The target is a DUF6879 domain-containing protein from Kitasatospora.

Target sequence: MPLRAPDFATLLRGARRTAAHLELRDSYNYTCDAPTVPLIRETVDRGVVLRRARIVAEPLADAMLSAYCAAGESVRWLPRSQASGIALPGKDFWLIDNRLVLFHWYTDNGAWAGHHFTGDPGAVKLCSAAFEAVWTRSLPHRSLLARPS

Starting nanobody, numbered sequentially along the chain: QVQLVESGGGSVQAGGSLRLSCAASGNTSGIIVYGWFRQGPGKEREGVASIVTLSGSTYYTDSVKGRFTISQDNAKNTIYLQMNSLKPEDTAMYFCAGLRRITNDEITASDVHYWGRGTQVTVSS

Predicted structure:
Amino acid sequence: MPLRAPDFATLLRGARRTAAHLELRDSYNYTCDAPTVPLIRETVDRGVVLRRARIVAEPLADAMLSAYCAAGESVRWLPRSQASGIALPGKDFWLIDNRLVLFHWYTDNGAWAGHHFTGDPGAVKLCSAAFEAVWTRSLPHRSLLARPS
Amino acid sequence: QVQLVESGGGSVQAGGSLRLSCAASGNTSGIIVYGWFRQGPGKEREGVASIVTLSGSTYYTDSVKGRFTISQDNAKNTIYLQMNSLKPEDTAMYFCAGLRRITNDEITASDVHYWGRGTQVTVSS
């Protein structure tokens, strides 16, 4: 008889201090039952510091990045050409409270395909170092919207 | 290396209560879920309750919902199962479980990374 496993929304609602999200794709299909802007807003309203970094081939406007900003995330981006030399874990991830990692991946069309949770200290350390290396090199989302012509 | 040691089992009349404890020791920092499983005579081991270490969120199998409560004391590195309104059907060996990783929407015995030795609960009618 199986027990129900915790889902992402439950884990994010349990965040107490920080949540960091590294995104590795140029684009995502937002039509699935992925976590929504209201969940992010609830989490920020509890005083949790949320940061999102996306590594992209070229700067493109993305309405969902604007929505995440409006919900209270700090959102940044890094050109993929400038990510050389950063050890990346190969999948998108959420790092919650520097103690829990949710790795997740997508179909070719950018729809949510799966995930797993781990508290492994090695995975936490890798993800923390990768996120901070991207973050310190990245630019605010506002710079994407103000891109020169 | 993780050790899980259960205690608090015993015999009780139907309608009674018991509290199980599971003391966790060793390198427990990688454990993200603790759970209780049970195995009755001639049956497969089944999940009873689980708790997410970071958030404290709890999950229960339907047959114990409303009667059993899983909890944790992080300072003592101990997980509890409060069992109220016990029924003869609850008679089983109860095992503490630790999971380092979750990759499915459900948790089964095959997902468990660390097992305790078990503690017997016997409920007489």

Every structure and every effect on binding here is a computational prediction, not a measurement.

Q: Does I107V in the binder help or hurt?

A: It hurts predicted binding badly. In CDR3, I107 makes a backbone hydrogen bond with target L3 and rests against target A5. Valine is only one carbon smaller, yet no reliable binding pose emerges, suggesting that isoleucine's full length helps seat this stretch. The starting design remains the incumbent.

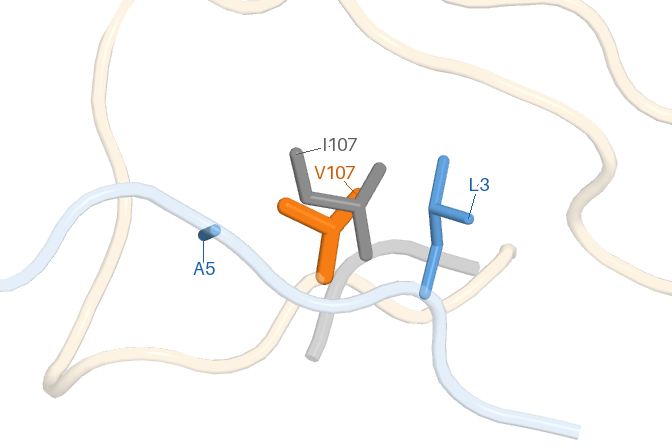
I107V beside target L3 and A5, with the old side chain gray, the new one orange and target residues blue. Here and below, any dashes link polar atoms that lie close in one sampled model; only those that persist from model to model count as bonds in the text.

Q: Will the target be bound less tightly after S50F and Y59V?

A: Yes, less tightly, by prediction. In CDR2, S50 only grazes target L3 and R4, while Y59 lies across target R4, A5 and P6. The variant has no dependable pose. Losing the tyrosine ring or crowding position 50 could be responsible, but this step cannot separate the two.

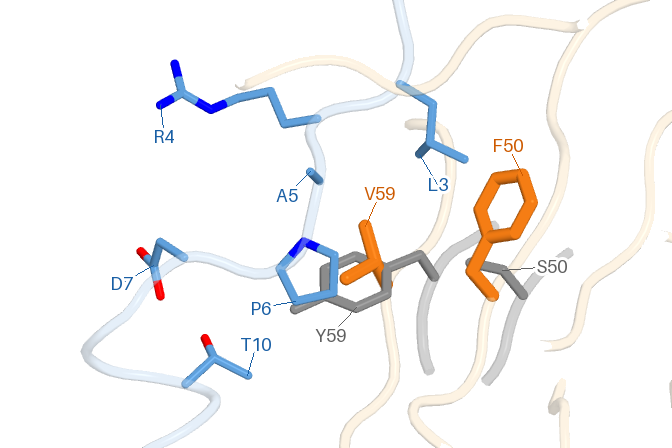
S50F and Y59V near target L3 through D7 and T10.

Q: If the D105F variant were built, would it beat the incumbent at binding?

A: Probably not; it is expected to fall short. D105 in CDR3 pairs its backbone with that of target A5. Phenylalanine could in principle keep that hydrogen bond, but the variant's placement is uncertain, so contacts don't explain the loss.

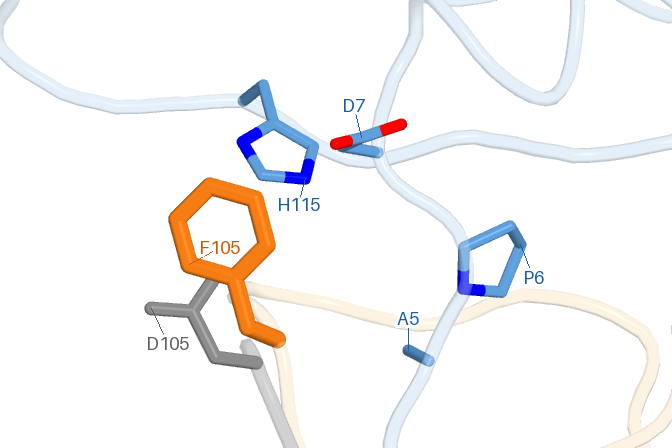
D105F near target A5, P6, D7 and H115.

Q: Would I102H be preferred over the incumbent for engaging the target?

A: No, the incumbent is predicted to bind far better. I102 in CDR3 presses against target P6 and F117 and shares a backbone hydrogen bond with F117. Histidine yields no convincing complex, plausibly because a polar ring suits this greasy spot poorly.

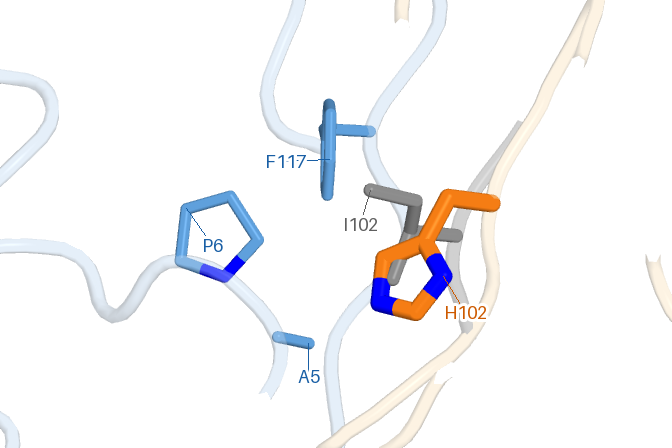
I102H beside target A5, P6 and F117.

Q: How is binding affected by S55D and T103P?

A: Negatively, in the prediction. S55 in CDR2 touches target G14, and T103 in CDR3 leans on target H116. With both mutated, the pose is unresolved. Aspartate adds charge and proline restricts the backbone, and either might be the problem.

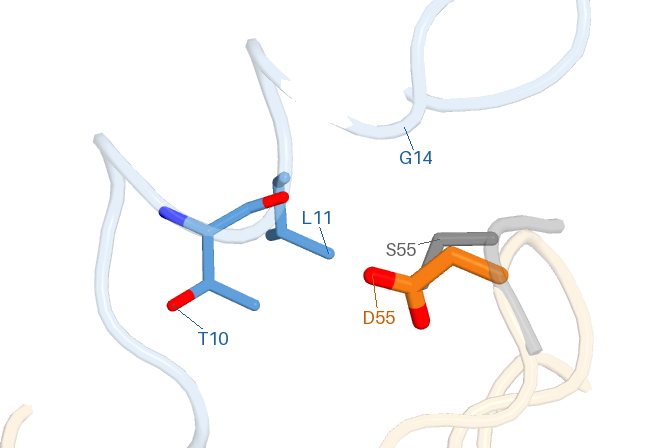
S55D near target T10, L11 and G14.

Q: Does I102Y help or hurt?

A: It hurts predicted binding. Tyrosine replaces the isoleucine lying against target P6 and F117, and no trustworthy pose results. It costs less than histidine did, but both results suggest that a flat ring fits poorly here.

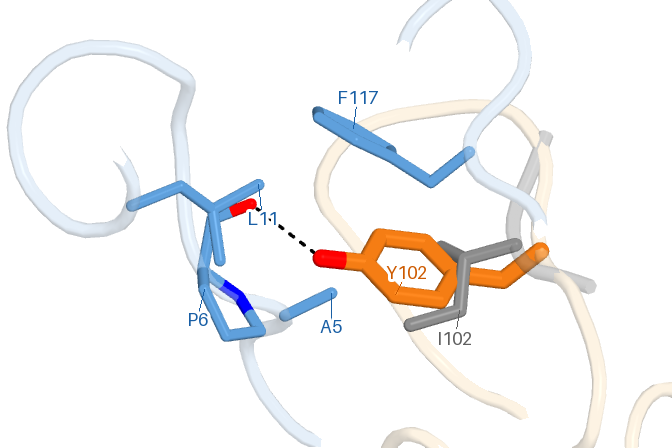
I102Y among target A5, P6, L11 and F117.

Q: Will the target be held less tightly after I32S?

A: Yes, the computed binding is weaker. I32 in CDR1 nestles against target L100, F117 and T118. Small, polar serine probably cannot cover that largely hydrophobic patch, and the variant finds no clear seat on the target.

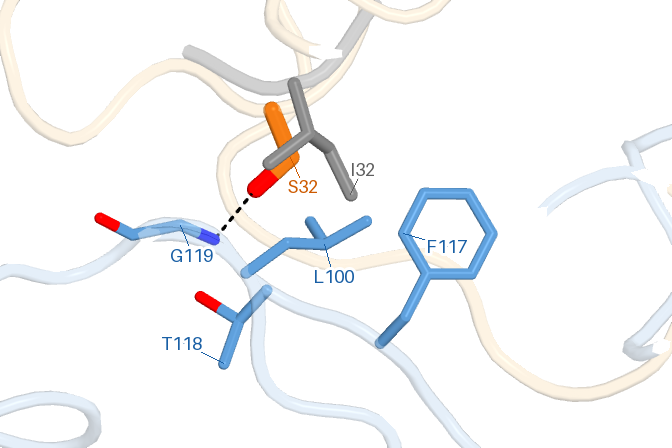
I32S facing target L100, F117, T118 and G119.

Q: If a variant with I32F and E106M were built, would it beat the incumbent?

A: Probably not; it is predicted to fall short. Phenylalanine enlarges the side chain facing target L100, F117 and T118, while methionine removes a charge where CDR3 meets target P2. The pose is uncertain, and this step alone cannot assign blame.

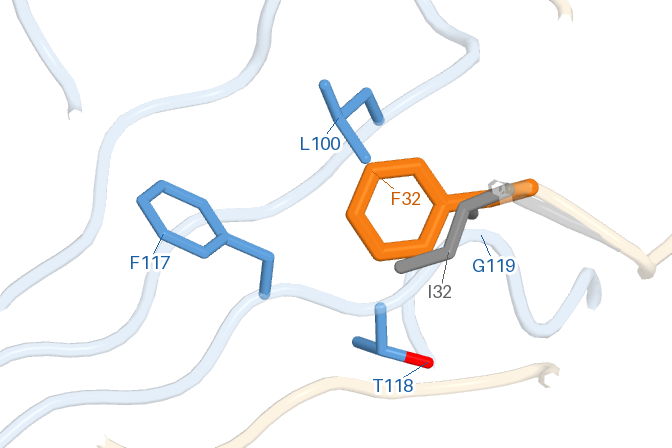
I32F beside target L100, F117, T118 and G119.

Q: Would I32F alone be preferred over the incumbent?

A: No, the incumbent is expected to bind better. Even without E106M, the fit against target L100, F117 and T118 gives way to an unreliable pose. Since serine also loses, this site seems to care about size and shape as well as greasiness.

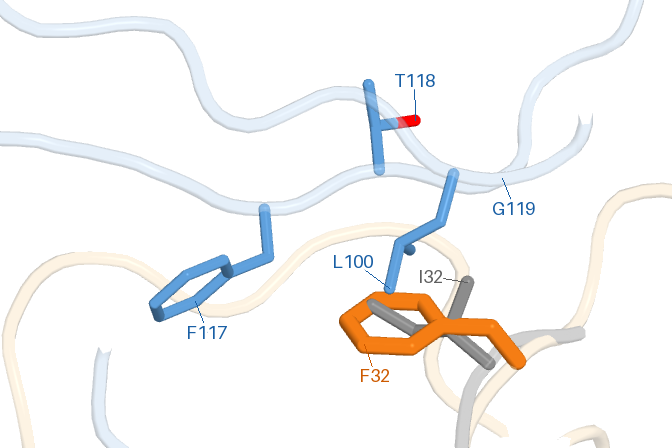
I32F on its own, with target L100, F117, T118 and G119.

Q: How is binding affected by D105Y?

A: It isn't, really, as far as the prediction goes. Tyrosine keeps the backbone bond to target A5, touches target D7 and H115, and hydrogen-bonds to H115. Binder N104 also gains hydrogen bonds to that histidine. The extra contacts bring no clear advantage, so the starting design stays.

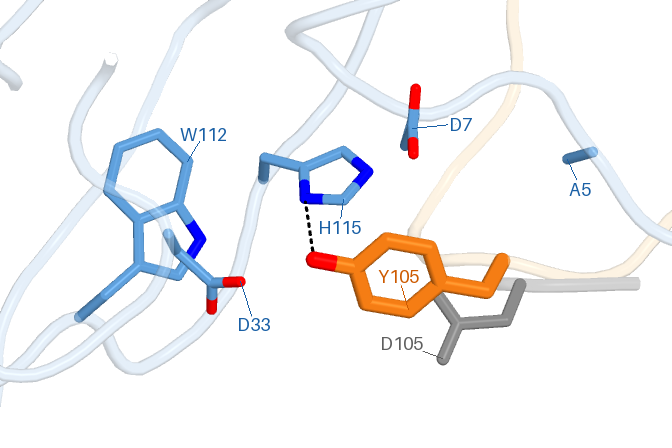
D105Y with target A5, D7, D33, W112 and H115.

Q: Does S29R help or hurt?

A: It helps predicted binding, and S29R joins the incumbent. In CDR1, serine brushes target G119 and P121, while arginine brushes target N98, R99 and G119. Binder T108 also loses its contact with target P2. These marginal changes don't explain the gain.

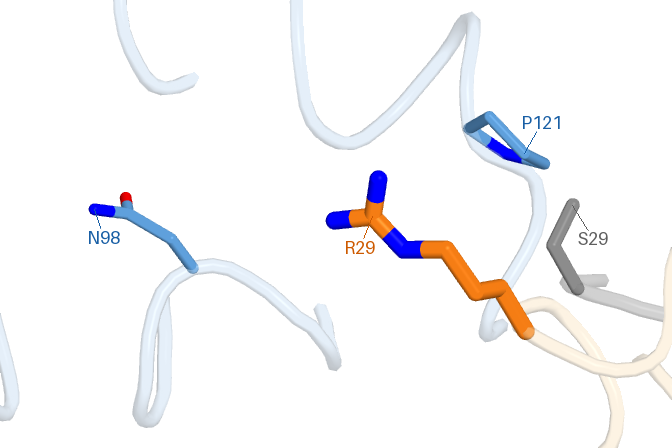
S29R near target N98 and P121.

Q: Will the target be bound less tightly after L54H?

A: No, about equally tightly, as modelled. L54 in CDR2 rests on target L100, whereas histidine lies against target D97 and R99 and hydrogen-bonds to D97. Meanwhile, binder R100 loses a backbone bond with target G119. The gains and losses may cancel, and leucine stays.

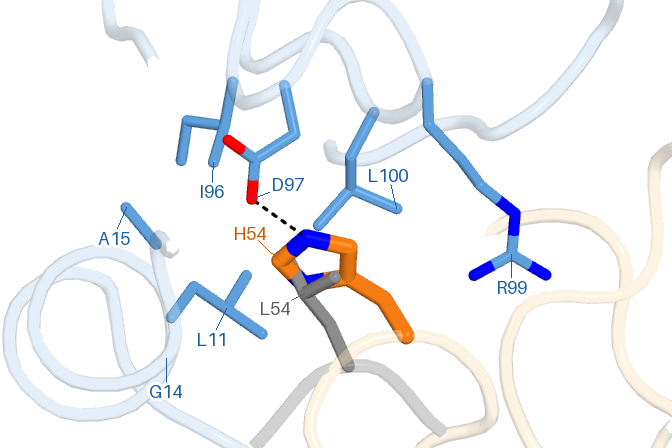
L54H amid target residues including D97, R99 and L100.

Q: If a variant with N104S and E106Y were built, would it beat the incumbent?

A: Most likely, yes; it is predicted to bind better, and both mutations are kept. Binder position 104 hardly touches target A5 either way. Y106 keeps glutamate's contact with target P2 and adds target R4, though binder I107 stops packing against target L3. The ring's broader surface may help, but neither mutation is tested alone.

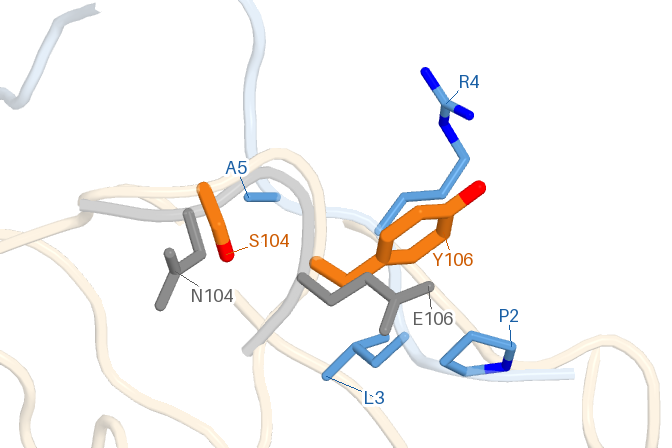
N104S and E106Y along target P2, L3, R4 and A5.

Q: Would a variant with V52I and R101K be preferred over the incumbent?

A: No, the prediction favors the incumbent. In CDR2, I52 keeps valine's contact with target P6 and reaches target L11. In CDR3, lysine leans on target H116 where arginine leaned on target T118. Binder L54 also picks up target D97. Nothing in these contacts clearly accounts for the decline.

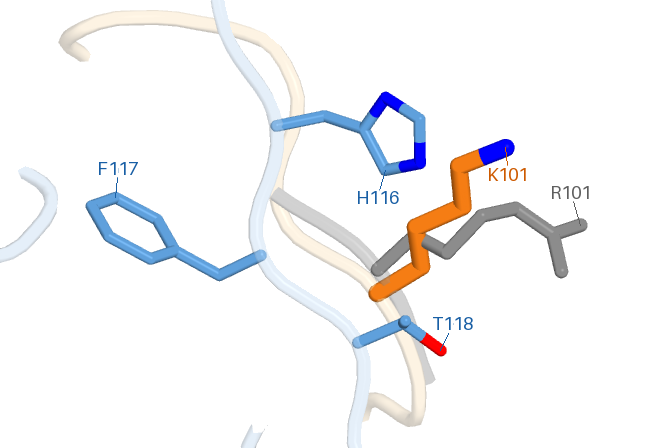
R101K beside target H116, F117 and T118.

Q: How is binding affected by D105F in the current incumbent?

A: Negatively again, by prediction. This time the backbone bond to target A5 visibly survives, and a close approach between the positive charges of binder R29 and target R99 disappears. Neither observation explains the loss.

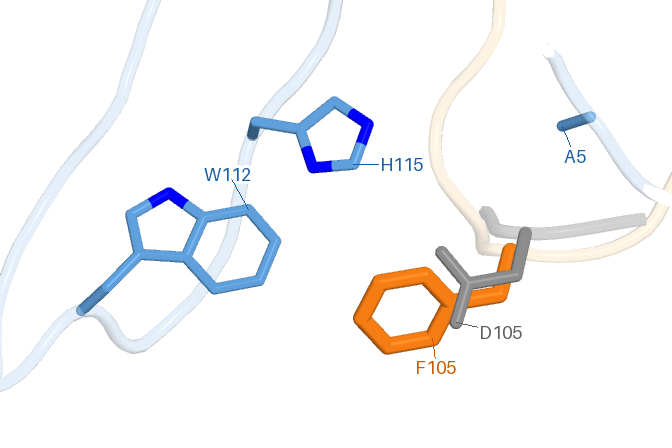
D105F near target A5, W112 and H115.

Q: Does I102M help or hurt?

A: It hurts predicted binding severely. Isoleucine holds target F117 through both side chain and backbone, while the methionine variant has no credible pose. Methionine is hydrophobic too, so isoleucine's compact, branched shape is probably what matters.

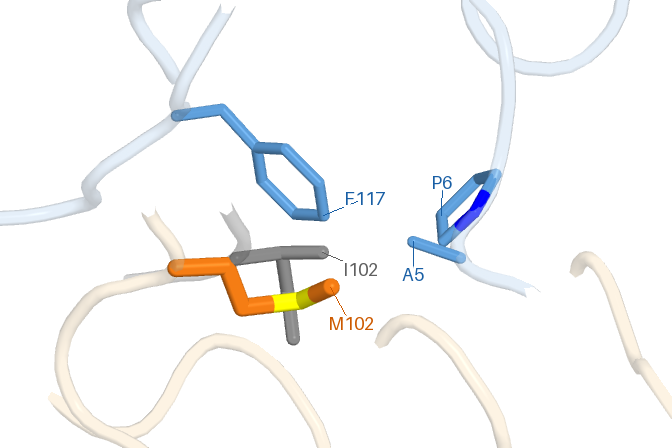
I102M beside target A5, P6 and F117.

Q: Will the target be held less tightly after R101D?

A: No, far more tightly, according to the prediction, and R101D is carried forward. Arginine merely rests on target T118. Aspartate hydrogen-bonds to target H116 and T118 and sits against H116, so a short acceptor seems well matched to this polar pair. Binder V33 also gains contact with target P6, and binder R100 with target D120.

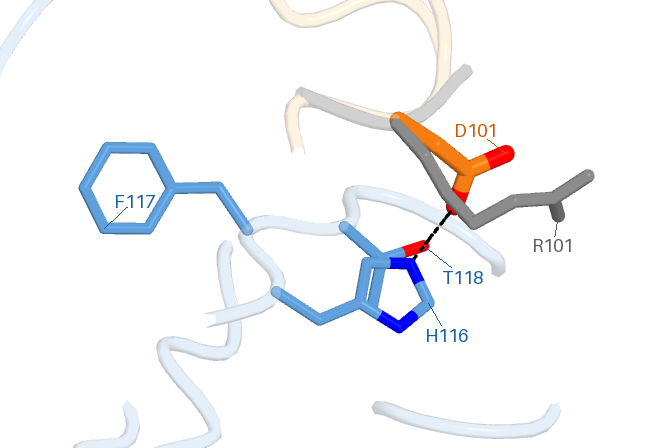
R101D facing target H116, F117 and T118.

Q: If a variant with R29F and T103P were built, would it beat the incumbent?

A: Probably not; it is expected to fall far short. F29 turns a glancing contact with target R99 into packing and a backbone hydrogen bond, and binder D105 gains a bond to target H115. However, P103 only skims target H116, where threonine sat closely, and binder V33 loses target P6. Proline features in both this loss and an earlier one, which makes it a suspect, though it is never tested alone.

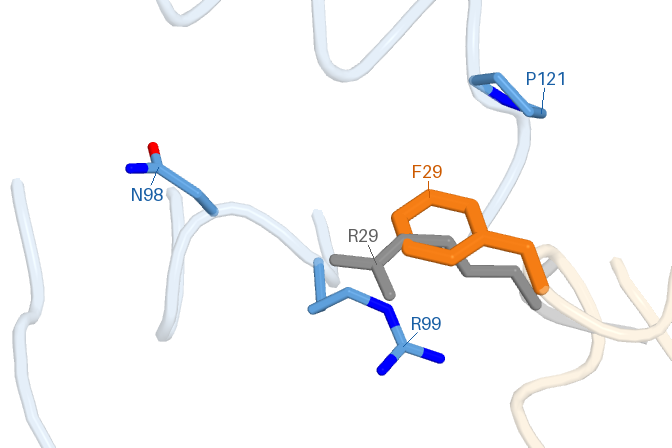
R29F near target N98, R99 and P121.

The best design carries S29R, R101D, N104S and E106Y. It is predicted to bind far better than the start, with a confidently modelled interface.

Final sequence: QVQLVESGGGSVQAGGSLRLSCAASGNTRGIIVYGWFRQGPGKEREGVASIVTLSGSTYYTDSVKGRFTISQDNAKNTIYLQMNSLKPEDTAMYFCAGLRDITSDYITASDVHYWGRGTQVTVSS

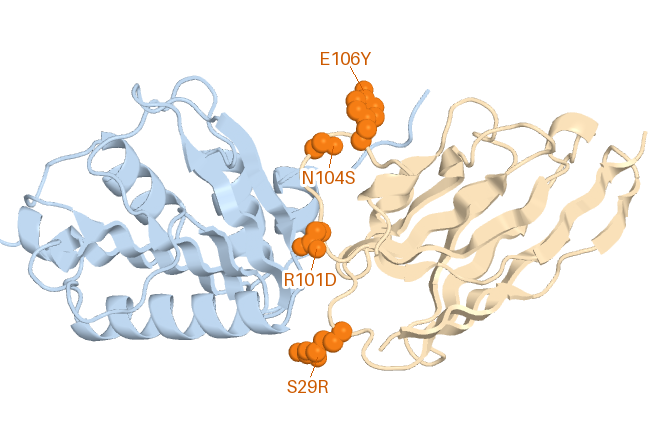
The final complex, with the target pale blue, the binder pale orange and side chains that differ from the start as orange spheres.

For this target, the predictions favor a CDR3 that pairs its backbone with two stretches: binder D105 and I107 with target A5 and L3, and binder R100 and I102 with target G119 and F117. Binder V33, V52 and Y59 gather around target P6, while binder L54 covers target R99 and L100.

On the binder, they favor isoleucine at 32, 102 and 107, and a short hydrogen-bond acceptor, aspartate, at 101, facing target H116 and T118. Arginine at 29 helps for unclear reasons, and tyrosine at 106 with serine at 104 helps as a pair.

They disfavor every replacement tried for those isoleucines, even conservative ones, along with phenylalanine at 105 and possibly proline at 103. Extra contacts alone are a poor guide, since several variants gain them with no improvement in predicted binding.